# Reading a nanobody's interface with a Bacillus PqqD family protein

The target is a PqqD family protein from Bacillus.

Target sequence: MLRILLNKDLLVYEENNEMILINMVKNKFYALDYMGTVIWKEIVREKNVKKIIEYICNEFNAEYQEVEDDILNFIFELKKAGVIKIA

Starting nanobody, numbered sequentially rather than by an antibody scheme: EVQLVESGGGLVQPGGSLRLSCAASGFFFGGSPMSWVRQAPGKGLEWVADIKSNDGKTYYVDSVKGRFTISRDNAKKSLYLQMNSLRAEDTAVYYCARNSHIILGGEPSFHRGQGTLVTVSS

In silico complex, binder last:
């Protein structure tokens, strides 16, 4: 089971269903598009990758395997950005 | 694996029209913002048009506004570019591109296909 740990020093700003994440320690900014914002909010709420995938599949009537690949890639990008950690 | 296959390019006279297509696979197409980019001979990549995944809103570089229309069909996992009133300066290899959900910052992935050649000549 993958564990997602959020960076505690992030500020979050949301406008028009898109989001800006601010890493105050590194003084860096990241912008998420609509789907990235949806996935991020679900990560914050749920942290269980399988349930996140199921939520997106149901909400957007999407194929599980394609959503799974997209979410795992997005999580990897967030990890590389230092926004999350994987335990 | 992300795959993008462009088609519809060719030789056309100035003032003519072409419709480009892009078949996508290996990712959640309906949740991905998509773009067309082009590369004129001997030049770098130039952004041409974007279409958002959530509301379908479109954006264009000034040089193509009113002439080009980007559209998508999520059921067919396809992206399109209708090109009207073509000019010689539109001659380029056109690429379909999938953008990262991280729009700014980080190390976003950027995937494009092999491209389709559009030549506008008398």
């Amino acid at each position: 089971m993958l564990r997602i740990l959020l960076n505690k020093d992030l500020l979050v700003y949301e406008e028009n269903n898109e989001m800006i994440l601010i890493n105050m320690v590194k003084n860096k900014f990241y912008a998420l598009d609509y789907m990235g914002t949806v996935i991020w909010k679900e990560i914050v709420r749920e942290k269980n990758v399988k349930k996140i995938i199921e939520y997106i599949c149901n909400e957007f009537n999407a194929e599980y395997q394609e959503v799974e690949d997209d979410i795992l890639n997005f999580i990897f990008e967030l990890k590389k950005a230092g926004v999350i950690k994987i335990a | 694996e992300v795959q993008l296959v462009e088609s519809g390019g060719g030789l056309v006279q100035p003032g003519g029209s072409l419709r480009l297509s892009c078949a996508a696979s290996g990712f959640f197409f309906g949740g991905s913002p998509m773009s067309w980019v082009r590369q004129a001979p001997g030049k770098g990549l130039e952004w041409v048009a974007d279409i958002k995944s959530n509301d379908g809103k479109t954006y264009y570089v000034d040089s193509v506004k009113g002439r080009f229309t980007i559209s998508r069909d999520n059921a067919k996992k396809s992206l399109y570019l209708q090109m009207n009133s073509l000019r010689a300066e539109d001659t380029a290899v056109y690429y379909c591109a999938r953008n990262s959900h991280i729009i700014l910052g980080g190390e976003p992935s950027f995937h494009r296909g092999q491209g389709t050649l559009v030549t506008v000549s008398s």

All structures and binding outcomes here are computed predictions, and none has been measured.

## CDR3, CDR2 and the target's strand edge

Does the I103V variant gain or lose predicted affinity compared with the starting design? Neither; affinity is roughly conserved in the model. In the binder's CDR3, I103 makes a backbone hydrogen bond with target A31 and rests against target A31, L32 and D33. The shorter valine keeps the bond but gives up the packing.

Nearby contacts shift too. Binder I102 and L104 reach target Y30, and binder G105 pairs with the backbone of target F29, while binder L104 and S109 lose their hydrogen bonds to target A31 and E77, respectively. These changes may cancel out. The starting design remains the parent sequence, the best so far and the basis for the next trial.

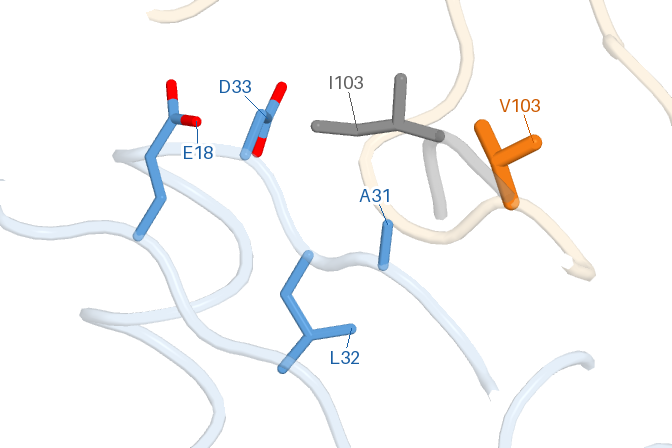
Binder replacement I103V, with the old side chain in gray, the new one in orange, and target E18, A31, L32 and D33 in blue. The close-ups each come from a single predicted structure, whose polar contacts are dashed; only those that persist from model to model count as bonds in the text.

Does N54H make the modelled nanobody a weaker binder? No, predicted binding is essentially unchanged. Asparagine and histidine at this CDR2 position both lie against target Y34, so the ring apparently adds little. N54 stays.

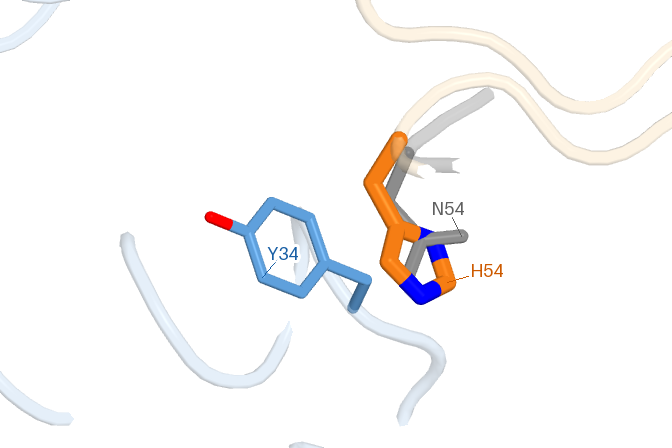
Binder replacement N54H beside target Y34.

What would you expect S100T to do to the strength of binding? Probably weaken it, according to the prediction. Binder S100, in CDR3, hydrogen-bonds to target E77. Threonine also has a hydroxyl, but the variant cannot be placed reliably on the target, so crowding by its extra methyl group is only a guess. Serine is kept.

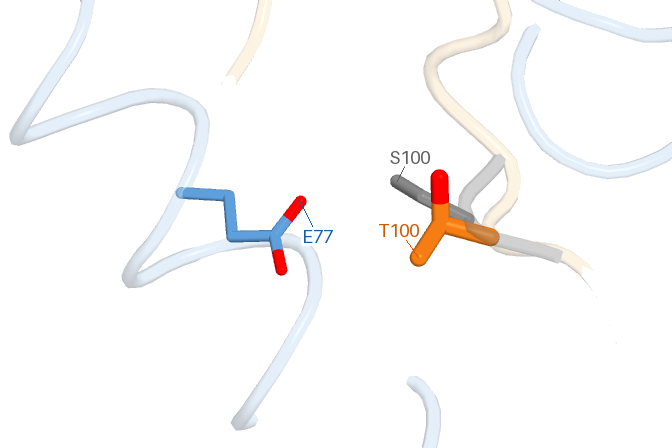
Binder replacement S100T with target E77.

What consequence does G105V have for binding? Predicted binding becomes far stronger. Glycine at this CDR3 position only grazes target F29 and Y30, whereas valine pairs with the backbone of F29 and packs against that residue. Binder I102 gains contact with target Y30, and binder L104 with target K28 and Y30, although binder I103 loses its packing.

Valine favors an extended backbone, which suits pairing with a target strand. Since I103V produces similar pairing without a benefit, the gain plausibly comes from the packing and stiffness of the new side chain. G105V enters the parent sequence.

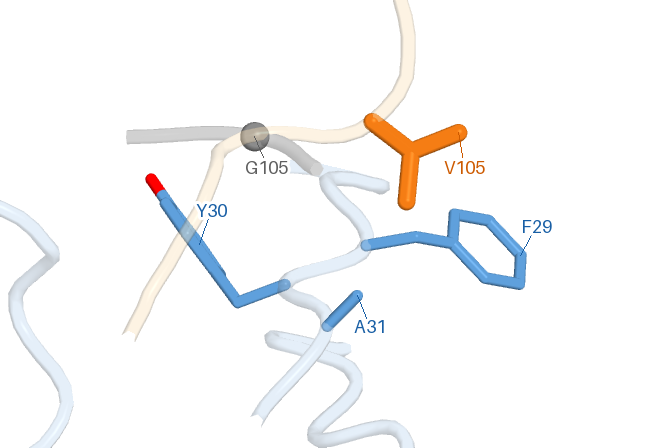
Binder replacement G105V with target F29, Y30 and A31.

Should I103R be considered a gain-of-binding replacement? No, on this parent sequence its predicted effect is neutral. Arginine preserves the backbone hydrogen bond with target A31 and adds packing there. A backbone bond can be made with many side chains, which may explain the tolerance. The replacement is not adopted in this trial.

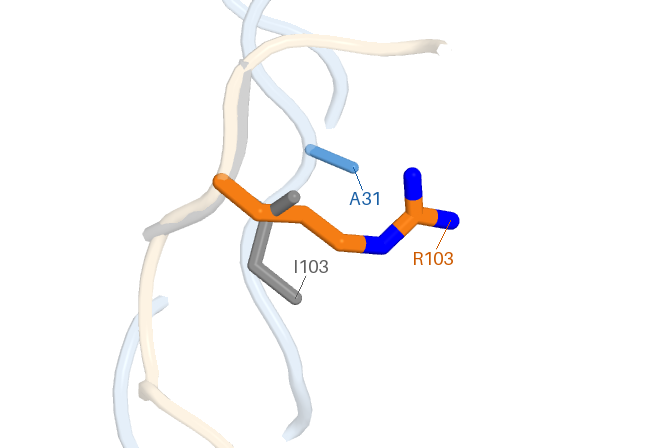
Binder replacement I103R beside target A31.

Would I102R strengthen the binder's grip? No, the modelled grip is far weaker. Binder I102 nestles among target Y30, L32, F74 and E77, a largely hydrophobic patch where strand meets helix. The arginine variant yields no trustworthy bound structure. A likely reason is the cost of burying a charge, even with an acidic residue nearby. Isoleucine stays.

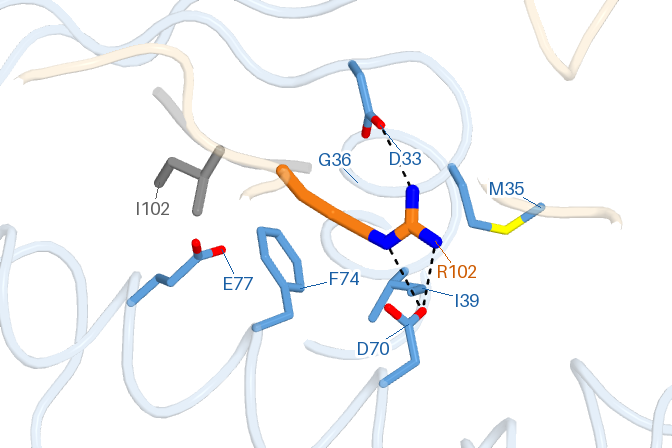
Binder replacement I102R with target D33, M35, G36, I39, D70, F74 and E77.

## CDR1 and the target's acidic residues

Does the P33D variant gain or lose affinity relative to the parent sequence? It is predicted to gain affinity. Binder P33, in CDR1, leans on target D33. The new aspartate instead sits near two like charges, target E18 and D33, which would ordinarily be unfavorable. Binder F28 also recovers a contact with target V67 seen in the starting design, but the contacts do not really explain the improvement. P33D is carried forward alongside G105V.

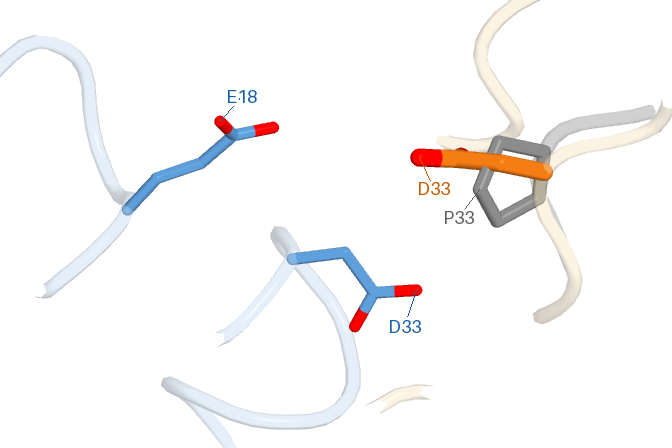
Binder replacement P33D with target E18 and D33.

Does F27N make this nanobody a weaker binder? Yes, far weaker by prediction. Binder F27 only brushes target E66 and D70, and asparagine brushes E66 alone. Its neighbor F28 loses a backbone hydrogen bond to target D70 and picks up packing with target I56 and D70, while binder H101 gains a hydrogen bond to D70. This rearrangement suggests that F27 helps shape CDR1, and it is retained.

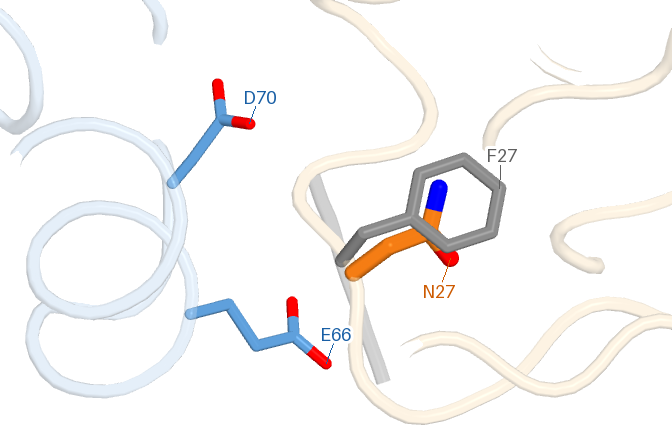
Binder replacement F27N with target E66 and D70.

## CDR3 along helix and strand

What, if anything, would you expect H101L to do to binding strength? The calculation says it probably weakens it. Binder H101 hydrogen-bonds to target D33 through both backbone and side chain, and fits against target D33, M35, G36 and F74. Leucine keeps the backbone bond and the contacts with M35 and F74 but loses the rest. The site seems to prefer a side chain that can both pack and form a hydrogen bond, and histidine stays.

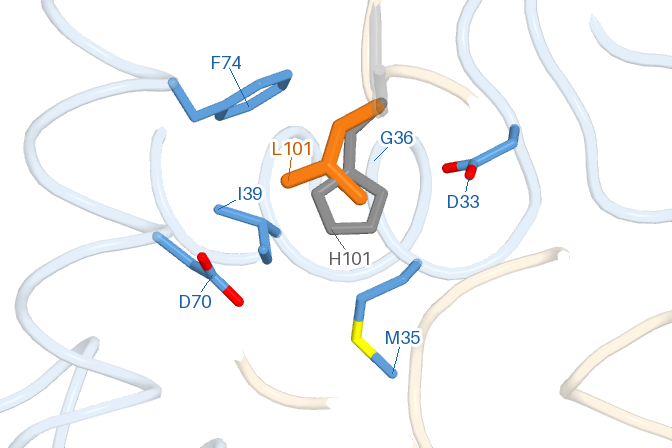
Binder replacement H101L with target D33, M35, G36, I39, D70 and F74.

What consequence does L104Y have for binding to the target? Computed binding becomes much weaker. Leucine and tyrosine both lie against target K28 and Y30, so the contacts leave the loss unexplained. The longer, rigid ring may be harder to accommodate along the strand. The parent sequence keeps L104.

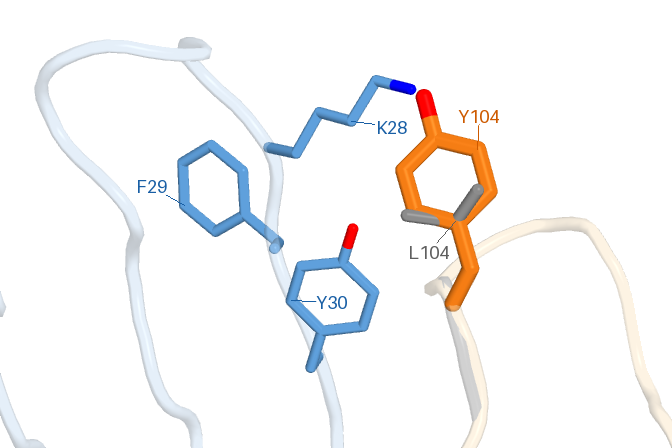
Binder replacement L104Y with target K28, F29 and Y30.

Should V105W count as a gain-of-binding variant? No, it is predicted to lose binding. Like valine, tryptophan pairs with the backbone of target F29 and packs against it. With glycine and tryptophan both behind valine, a reasonable inference is that this position suits a compact, branched side chain. V105 remains.

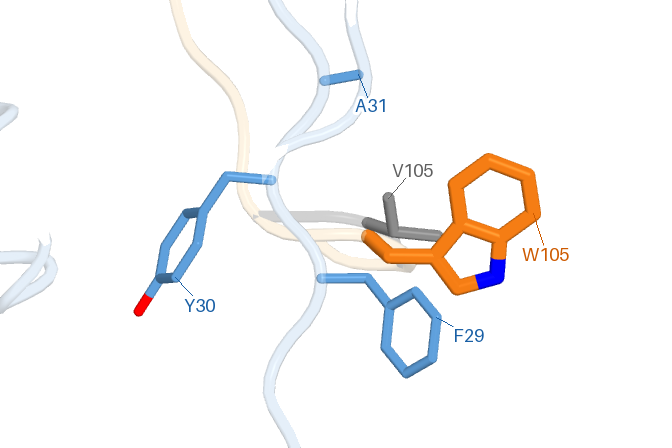
Binder replacement V105W with target F29, Y30 and A31.

## CDR1 and CDR2 against the helices

Would G26H strengthen the nanobody's hold on the target? No, modelled binding stays roughly where it was. Glycine and histidine alike make only glancing contact with target E66, suggesting that this CDR1 position is too peripheral to contribute much. G26 is kept.

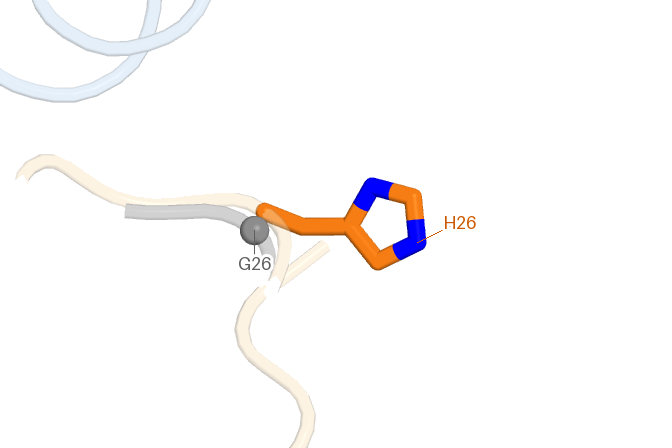
Binder replacement G26H, with no target residue close enough to be drawn.

Does the G31E variant gain or lose affinity? It loses a great deal of predicted affinity. Binder G31, in CDR1, just reaches target M35. No dependable bound arrangement emerges for glutamate, so its contacts are unknown. There may be little room for a side chain here, or the loop may need glycine's flexibility. The replacement is dropped.

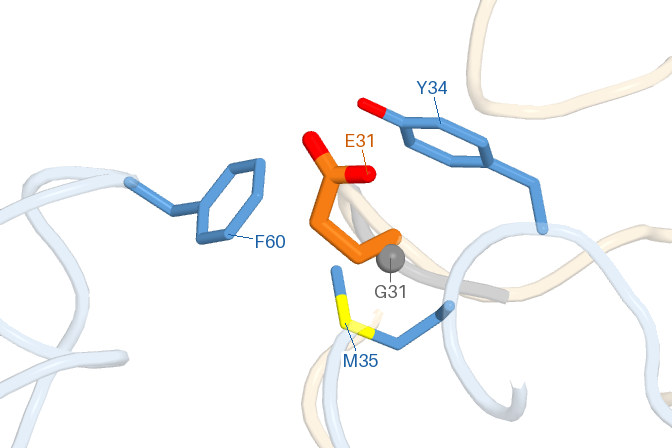
Binder replacement G31E with target Y34, M35 and F60.

Does F28Y make the design a weaker binder? No, binding is computed to be about the same. Binder F28 sits against a hydrophobic group formed by target M35, F60, A62 and V67, and its backbone hydrogen-bonds to target D70. Tyrosine keeps all but the V67 contact and adds a hydrogen bond to the backbone of target F60. The trade appears even, and F28 stays.

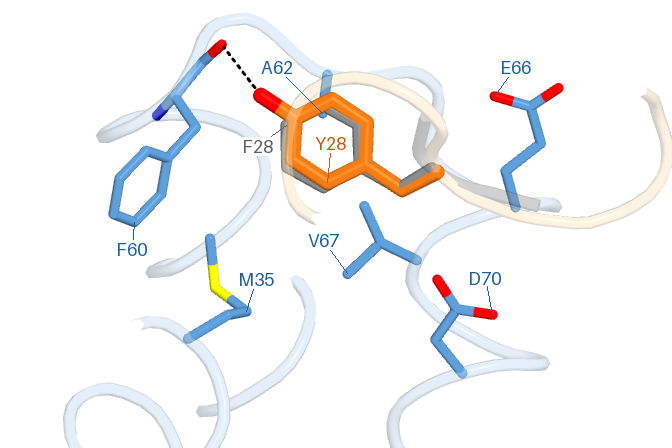
Binder replacement F28Y with target M35, F60, A62, E66, V67 and D70.

How would you expect G31I to affect binding strength? It is predicted to weaken it sharply. Isoleucine presses against target M35 and F60, where glycine hardly meets M35, but binder F28 loses target F60 and gains target E66. The new side chain may displace F28 from its hydrophobic seat. Since charged and nonpolar replacements both fare badly, bulk or backbone shape is a likelier cause than charge alone. G31 remains.

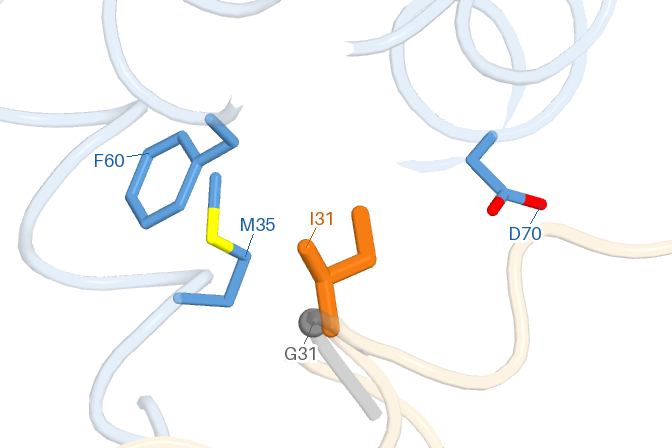
Binder replacement G31I with target M35, F60 and D70.

What consequence does N54W have for binding? Essentially none is predicted. Tryptophan maintains the contact with target Y34 and extends to target N17. Asparagine, histidine and tryptophan all fare similarly, so extra surface at this CDR2 position seems to earn little. The parent sequence is unchanged.

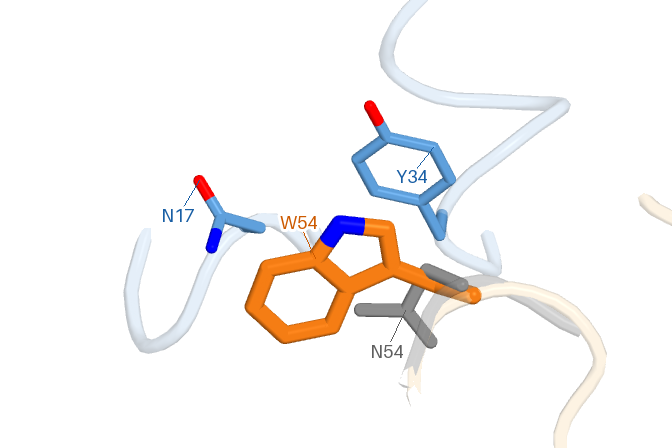
Binder replacement N54W with target N17 and Y34.

## CDR3 around target A31 and L32

Is I102F a gain-of-binding replacement? No, it is neutral in the model. Phenylalanine keeps isoleucine's contacts with target Y30, L32, F74 and E77 and also reaches target L78, A81 and V83. Taken with the arginine trial, this suggests that hydrophobic character matters more here than added reach. I102 is retained.

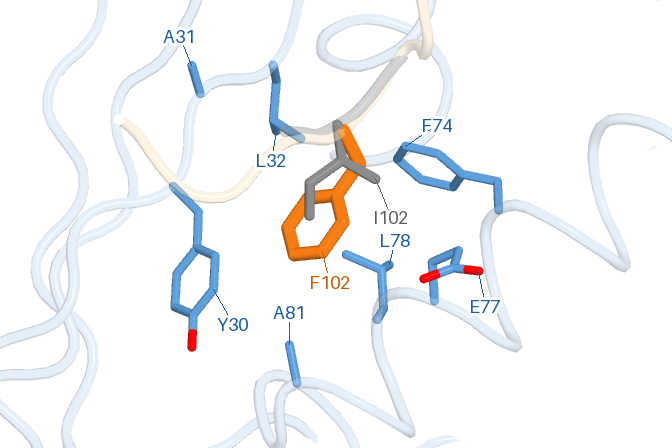
Binder replacement I102F with target Y30, L32, F74, E77, L78 and A81.

Would I103R strengthen the grip of the current parent sequence? Yes, it strengthens predicted binding. As before, arginine keeps the backbone bond with target A31 and adds packing on it, and this time binder V105 also contacts A31. The parent sequence differs from that of the earlier, neutral trial only by P33D, so the benefit may depend on that background, although the contacts show no direct link between the two. I103R is carried forward.

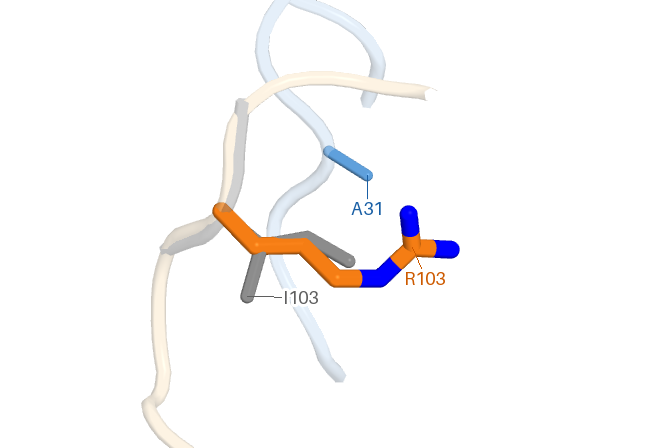
Binder replacement I103R with target A31.

Does the R103K variant gain or lose affinity? Neither; predicted affinity is about the same. Lysine makes the same backbone bond and packing with target A31 as arginine, suggesting that either long, positively charged side chain will serve. R103 stays.

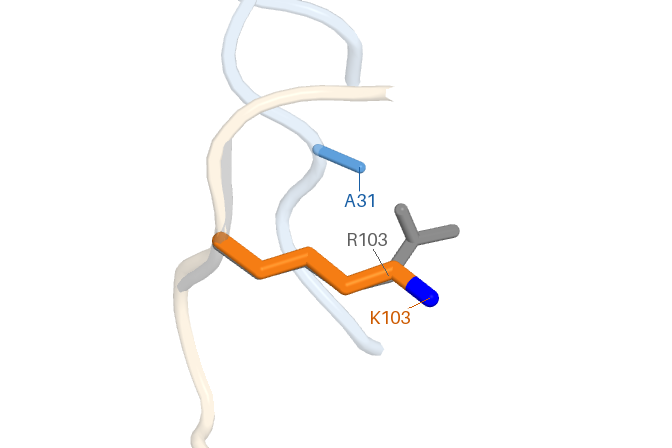
Binder replacement R103K beside target A31.

## The whole interface

The best design of the series carries P33D, I103R and G105V. It ranks far above the starting design in predicted binding, and its interface is modelled with confidence.

Its sequence is: EVQLVESGGGLVQPGGSLRLSCAASGFFFGGSDMSWVRQAPGKGLEWVADIKSNDGKTYYVDSVKGRFTISRDNAKKSLYLQMNSLRAEDTAVYYCARNSHIRLVGEPSFHRGQGTLVTVSS

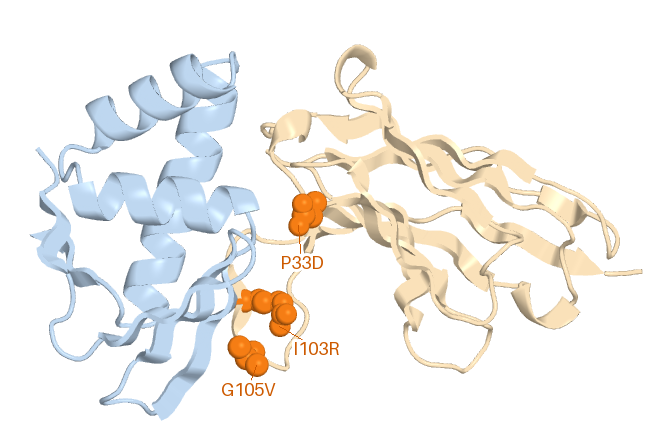
The whole final complex, with the target in pale blue, the binder in pale orange and the side chains that differ from the start as orange spheres.

The predictions favor a CDR3 that runs along the target's strand edge, with binder positions 101, 103 and 105 making backbone hydrogen bonds to target D33, A31 and F29. They prefer histidine at 101 for combined packing and hydrogen bonding, a hydrophobic isoleucine or phenylalanine at 102, leucine at 104 and a compact valine at 105. Position 103 is more tolerant, with arginine or lysine favored once the binder has aspartate at 33, itself a preference that the contacts leave unexplained.

In CDR1, the models favor an aromatic residue at 28 against target M35, F60 and A62, with phenylalanine at 27 and glycine at 31 apparently supporting it. Binder K52, framework K77 and R98 form salt bridges with target E18, E66 and D70, respectively, though no trial tests them. Binder positions 26 and 54 accept the larger side chains tried without benefit.

The predictions disfavor arginine at binder position 102, tyrosine at 104, tryptophan at 105, leucine at 101 and even the small step from serine to threonine at 100. They also argue for keeping binder F27 and G31, where the replacements tried are very costly even though the original residues scarcely touch the target.